The target is a carbonic anhydrase from Nocardioides.

Target sequence: MTGPTFGAALTCIDGRITGLVVEHLRTTWGVDHVDVVTTPGPETSSGLAAPHLWEALQVSVERHGTHDVAVVGHTDCAANPAADDDRRSQIRDAVAVARTRLPGTTVTGWLAHTHEQRLEEVA

Starting minibinder sequence: NLQRQIQRAQLAARAQQYIQQLQAKKKSGKKLSPSQQAAFILIILALEESGISDEEIREILDAADLDDPESIQRAVEEWRRRRQ

Here is the predicted structure of the unmutated complex.
């Protein structure tokens, strides 16, 4: 590969986790950059129904050659007051939605622990 | 596009009825949570946008285990593989 490499994260709008998410995924995937698409509570069906969300992710895939995509929920999320085990289950469901929307990519799911400032791979 | 929005709403309503019918047939008796049902509806809508017919979507859902949301993704991949 010549030129910079990219992955993409679908993550919450909560600024407490955005930097953590980008840095963790950049190093995990060994890419130069992580494209960021946000929606409040991306593990929720209402978050995933946001208009143009999938168009933005498809641009990352087509224009930047993105292969790795992450769906990232987080603890202490105002958009999703679910218990953390329910949140993990919702992240797994959201990954299934993303895999359907983005065939040919590798989609993983993550829970960002907002107060501990670490990511947990869930799917 | 209003026509497209109406078509999506009609598909979502049919998909919800179909999911309820499949749940009624499950021997485990376990029902999908409202969150899981909504995620399945989003998957069905994504398949419709890919040009997959209602009949093909029913085939995919019939092959999936609704107690396991990841089984729908596997059923989608298998169905796509067979079309090639």
């Amino acid at each position: 590969m010549t030129g910079p490499t990219f992955g993409a994260a679908l993550t919450c709008i909560d600024g407490r986790i955005t930097g953590l998410v980008v840095e963790h995924l950049r190093t995990t995937w060994g890419v130069d950059h992580v494209d960021v698409v946000t929606t409040p509570g991306p593990e929720t069906s209402s978050g995933l129904a946001a208009p143009h969300l999938w168009e933005a992710l498809q641009v990352s895939v087509e224009r930047h050659g993105t292969h790795d995509v992450a769906v990232v929920g987080h603890t202490d999320c105002a958009a999703n007051p679910a218990a953390d085990d329910d949140r993990r289950s919702q992240i797994r469901d959201a990954v299934a939605v993303a895999r359907t929307r983005l065939p040919g990519t590798t989609v993983t799911g993550w829970l960002a622990h907002t107060h501990e400032q670490r990511l947990e791979e869930v799917a | 596009n209003l026509q497209r929005q109406i078509q999506r709403a009609q598909l979502a309503a049919r998909a919800q009825q179909y999911i309820q019918q499949l749940q009624a047939k499950k021997k485990s008796g376990k029902k999908l949570s409202p969150s899981q049902q909504a995620a399945f509806i989003l998957i069905i809508l994504a398949l419709e946008e890919s040009g997959i017919s209602d009949e093909e979507i029913r085939e995919i859902l019939d092959a999936a285990d609704l107690d396991d949301p990841e089984s729908i993704q596997r059923a989608v991949e298998e169905w796509r593989r067979r079309r090639q």

All structures and binding outcomes described here are computed predictions, and none has been measured.

The first mutant changes A to G at position 38, which is predicted to stabilize the complex. In the binder's second helix, A38 only grazes the target's S45, and glycine does the same, so the contacts do not explain the gain. This mutant becomes the current lead.

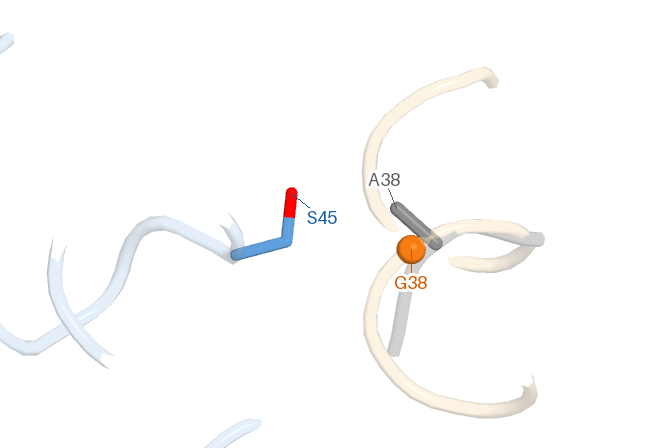
A to G at position 38 beside S45, with the old side chain in gray, the new one in orange and the target in blue. These views use one predicted model apiece and draw its polar contacts as dashes; the discussion ignores those that don't recur across predictions.

Next come Q to K at position 73 and R to K at position 80. Predicted affinity is far lower than the current lead's, with no reliable docked arrangement. In the lead's fourth helix, Q73 rests against the target's R99, while R80 touches target P103 and hydrogen-bonds to the backbone of T100. Lysine at 73 might be repelled by R99, and lysine at 80 lacks arginine's broad bonding group. Either could be responsible.

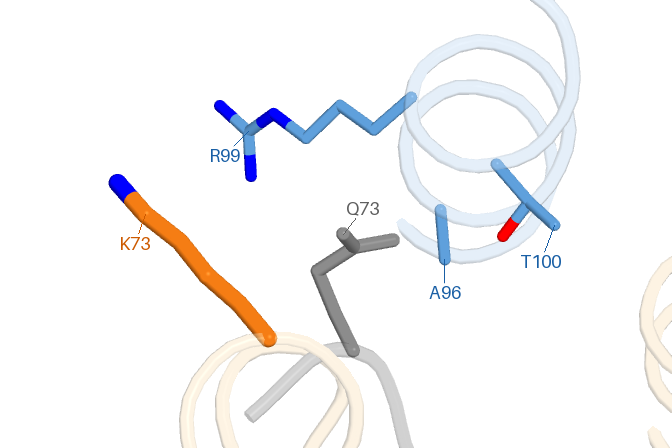
Q to K at position 73, with target residues A96, R99 and T100.

With A to T at position 46 and E to D at position 49, predicted affinity drops sharply and no convincing complex forms. Both positions face the target's R101 from the second helix: A46 sits against it, and E49 makes a salt bridge to it. Aspartate keeps the charge but may fall short, while branched threonine may crowd the site and suits a helix less well.

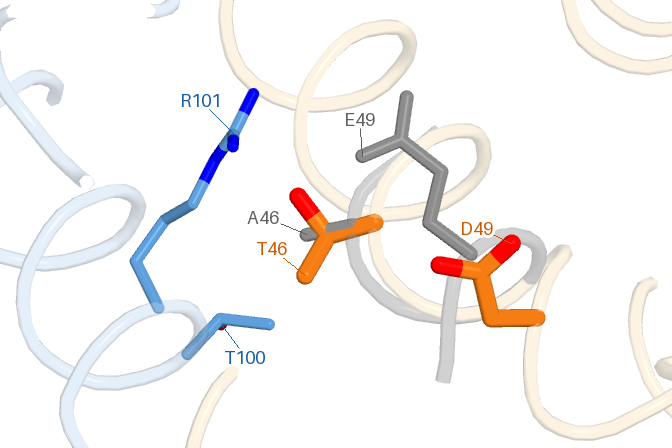
A to T at position 46 and E to D at position 49, with target residues T100 and R101.

Changing R to G at position 8 and L to E at position 47 strongly destabilizes the modelled complex, leaving its geometry uncertain. The binder's R8 only skims target P51, whereas L47 lies against target T100. A charge on that greasy contact is a plausible cost, but glycine could also loosen the first helix.

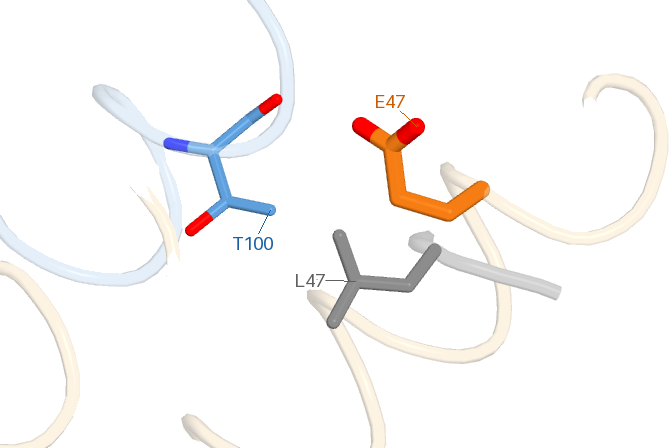
L to E at position 47, overlaid on the earlier design's pose, with target residue T100.

The next mutant changes L to A at position 42. Its predicted affinity is much lower, and it finds no dependable binding position. From the second helix, L42 fills a patch formed by the target's S45, L48, A49 and V97. As this substitution stands alone, it points directly at position 42, where a methyl group probably leaves too much of that largely hydrophobic surface uncovered.

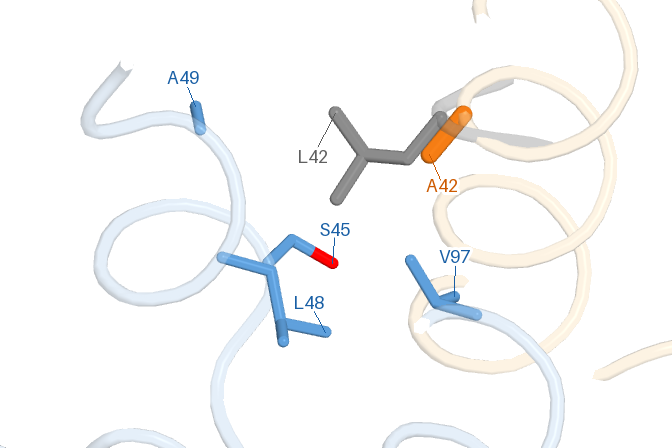
L to A at position 42, with target residues S45, L48, A49 and V97.

Under Q to K at position 36, A to Y at position 46 and L to N at position 47, expected affinity falls steeply and the docking becomes unreliable. In the current lead, Q36 lightly touches target D93, A46 meets target R101 and L47 meets target T100. Tyrosine adds considerable bulk and asparagine removes hydrophobic surface, but their effects cannot be separated from the lysine's.

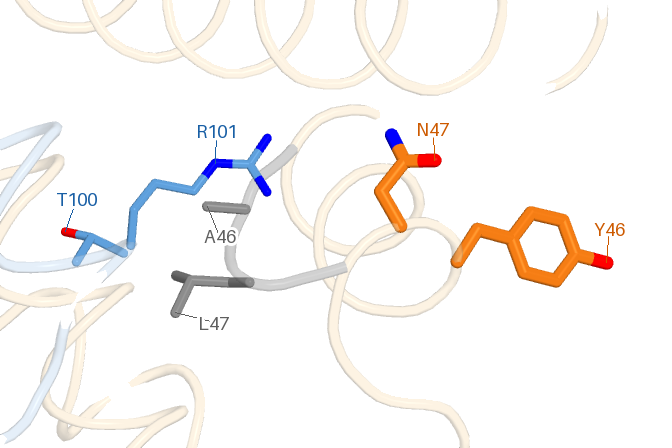
A to Y at position 46 and L to N at position 47, overlaid on the earlier design's pose, with target residues T100 and R101.

Substituting S to E at position 35 and R to E at position 80 is predicted to destabilize the complex. The binder's S35 only brushes target Q90 and D93, whereas E35 hydrogen-bonds to target S45, including its backbone. Binder A46 also gains contact with target T100. E80, however, gives up the arginine's hold on target T100 and P103. That loss may outweigh the gains, or the added negative charge may be unwelcome near D93.

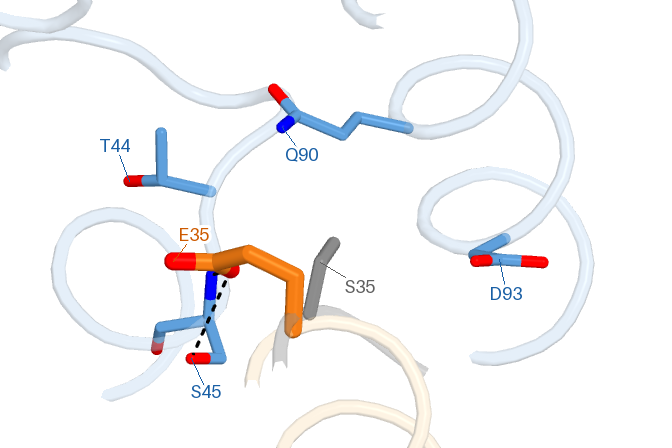
S to E at position 35, with target residues T44, S45, Q90 and D93.

Another mutant combines R to F at position 8, A to E at position 46 and P to Y at position 69. Computed affinity is far below the current lead's, and no trustworthy pose emerges. The binder's R8 and P69 have only glancing contacts, with target P51 and D93 respectively. Glutamate at 46 might seem a natural partner for target R101, but any such benefit fails to rescue this combination.

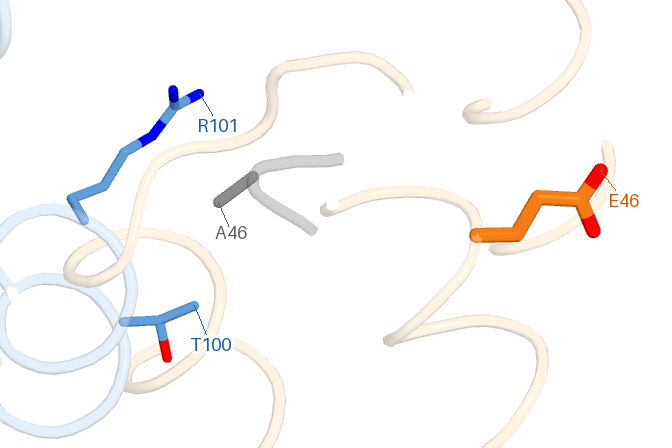
A to E at position 46, overlaid on the earlier design's pose, with target residues T100 and R101.

With L to A at position 42 and Q to E at position 73, predicted affinity goes down drastically, again without a credible complex. Glutamate could in principle pair with the target's R99, which Q73 touches. But removing the leucine from the target's L48 and V97 was already enough to lose the pose, so we learn little about position 73.

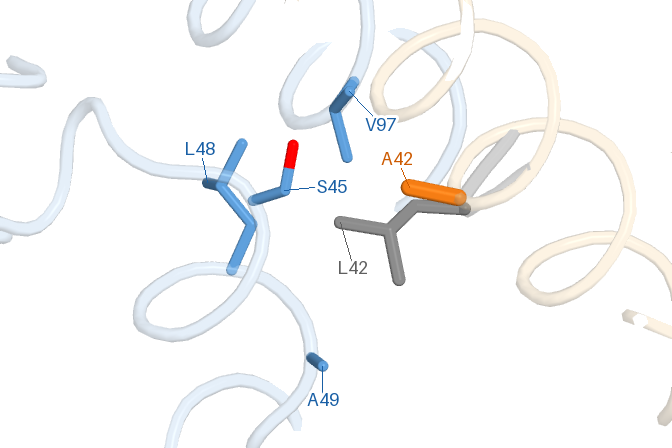
L to A at position 42, with target residues S45, L48, A49 and V97.

Changing R to A at position 14 and Q to N at position 36 stabilizes the modelled complex. R14, in the first helix, had no lasting target contact, but A14 nestles against target R99 and T100. Where Q36 merely grazed target D93, N36 hydrogen-bonds to it, with backbone bonding as well.

The binder also shifts. Its first helix now brings L11 onto target T100 and Y18 onto target A96, and Y18 hydrogen-bonds to D93. Meanwhile, binder L47 leaves T100, Q73 leaves R99, and R80 loses its bond to the T100 backbone. Removing a long cation near R99 may let the first helix approach, though neither substitution is tested alone. Both pass into the new current lead.

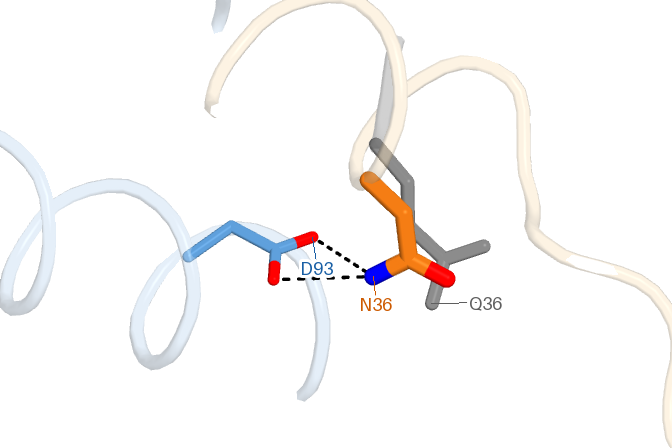
Q to N at position 36, with target residue D93.

The mutant with N to S at position 1 and Q to Y at position 37 has higher predicted affinity than the current lead. Neither the N-terminal residue nor position 37, in the second helix, holds a contact with the target before or after. Binder R83 newly touches target P51, but the link to these substitutions is unclear. Both are carried forward.

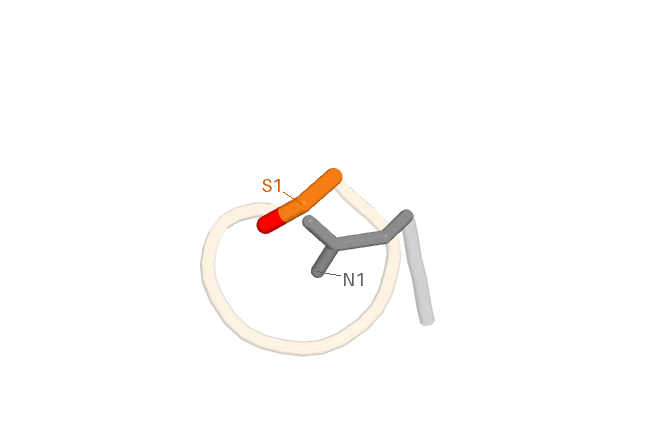
N to S at position 1, with the old binder overlaid on the new pose and no target residue close enough to draw.

Under L to S at position 42 and A to W at position 46, expected affinity goes down. Serine keeps only a faint touch on target V97 out of the leucine's whole patch. Tryptophan lies across target T100 and R101 and hydrogen-bonds to the T100 backbone, so a large residue can fit here in this pose. Yet the binder's E49 loses its salt bridge to R101, and its W79 comes away from target S45 and S46. The lost leucine is a likely contributor, and the tryptophan may either compensate partly or add to the disruption.

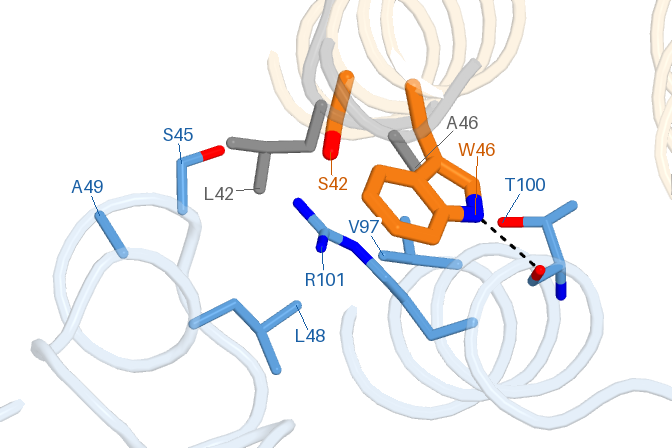
L to S at position 42 and A to W at position 46, with target residues S45, L48, A49, V97, T100 and R101.

Next, Q to R at position 7, L to Q at position 11 and Q to L at position 73 are together predicted to stabilize the complex. In the first helix, R7 lies against target P103, which Q7 only skimmed. Q11 keeps the leucine's contact with target T100, hydrogen-bonds to its backbone and reaches P103 too. Position 73 stays off the target. Long side chains with polar tips plausibly suit this spot, where a helix gives way to a loop and backbone groups become accessible. All three substitutions enter the current lead.

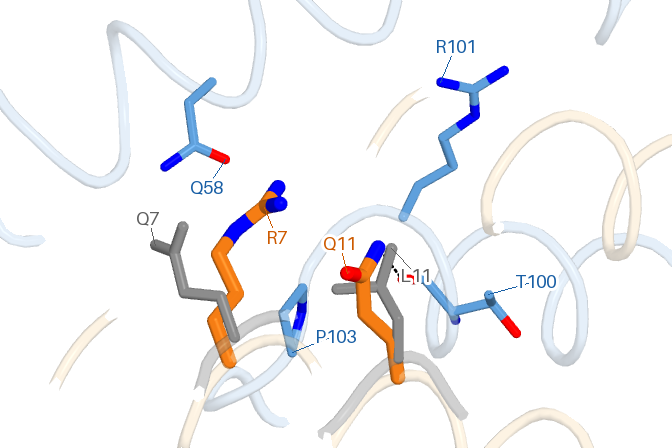
L to Q at position 11 and Q to R at position 7, with target residues Q58, T100, R101 and P103.

With V to A at position 76, computed affinity is lower. Neither side chain makes steady contact with the target, but W79, a turn along the binder's fourth helix, loses touch with target S46. Valine may therefore help hold that helix or the tryptophan in place.

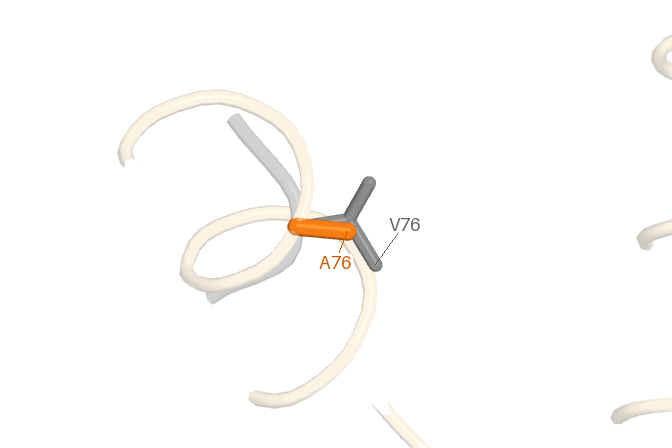
V to A at position 76, with no target residue close enough to draw.

Under Q to R at position 10 and R to N at position 83, predicted affinity goes down. Binder R10 rests on target P103 just as Q10 did. N83 removes a positive charge near target R101, which ought to help, but it only brushes target A49, and binder W79 again loses target S46. Either substitution could carry the cost.

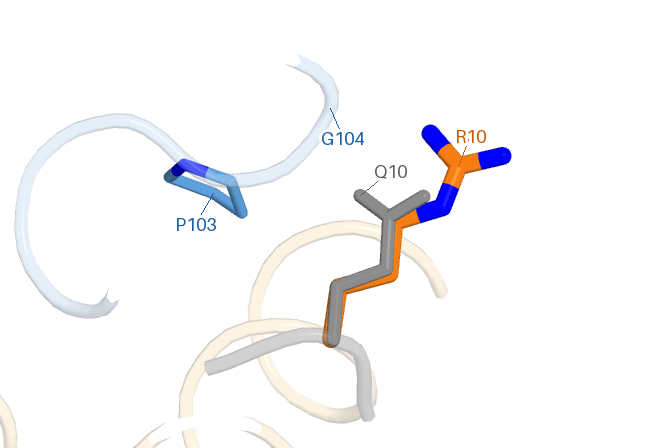
Q to R at position 10, with target residues P103 and G104.

Pairing Q to R at position 10 with A to Q at position 24 destabilizes the modelled complex. Position 10 still meets target P103, and position 24, further along the first helix, stays clear of the target. The contacts offer no explanation. Arginine at 10 is shared with the previous mutant, which makes it suspect without isolating it.

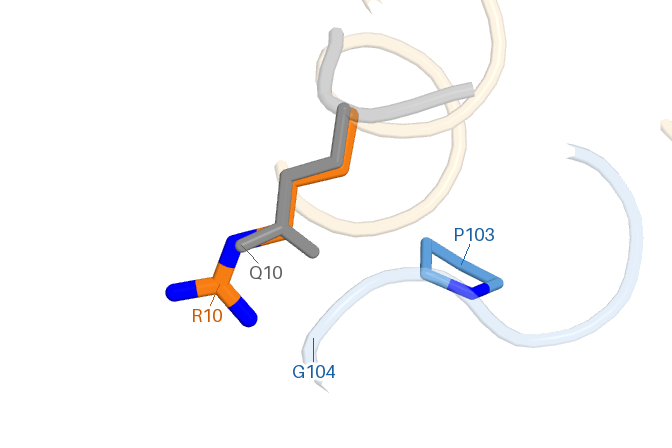
Q to R at position 10, with target residues P103 and G104.

The best design overall is the lead from the substitutions at positions 7, 11 and 73. It carries S1, R7, Q11, A14, N36, Y37, G38 and L73, has a confidently modelled interface, and is predicted to bind far better than the starting design.

Final sequence: SLQRQIRRAQQAAAAQQYIQQLQAKKKSGKKLSPSNYGAFILIILALEESGISDEEIREILDAADLDDPESILRAVEEWRRRRQ

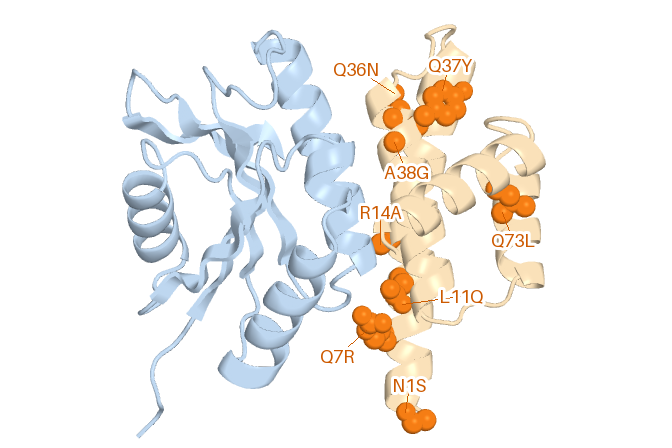
The final complex, with the target in pale blue, the binder in pale orange and side chains that differ from the start as orange spheres.

For this target, the predictions favor a hydrophobic center with polar contacts around it. The firmest evidence is for leucine at binder position 42, covering target S45, L48 and V97. Beside it, I43 lies on target A96, V97 and T100, while W79 covers target S45, S46 and A49, apparently helped by V76. Target D93 is met by hydrogen-bonding side chains at binder positions 18, 35 and 36, with a small A39 against it. Target R101 takes alanine at 46 and glutamate at 49. Along the first helix, the favored arrangement is a small residue at 14 against target R99, glutamine at 11 bonding to the target T100 backbone, and R7 and Q10 against target P103.

The predictions argue most clearly against shrinking L42 or V76. Replacing A46, shortening E49, making L47 polar and putting arginine at 10 also fare poorly, though each appears only alongside other substitutions. A new hydrogen bond is no guarantee of improvement when established contacts are lost with it.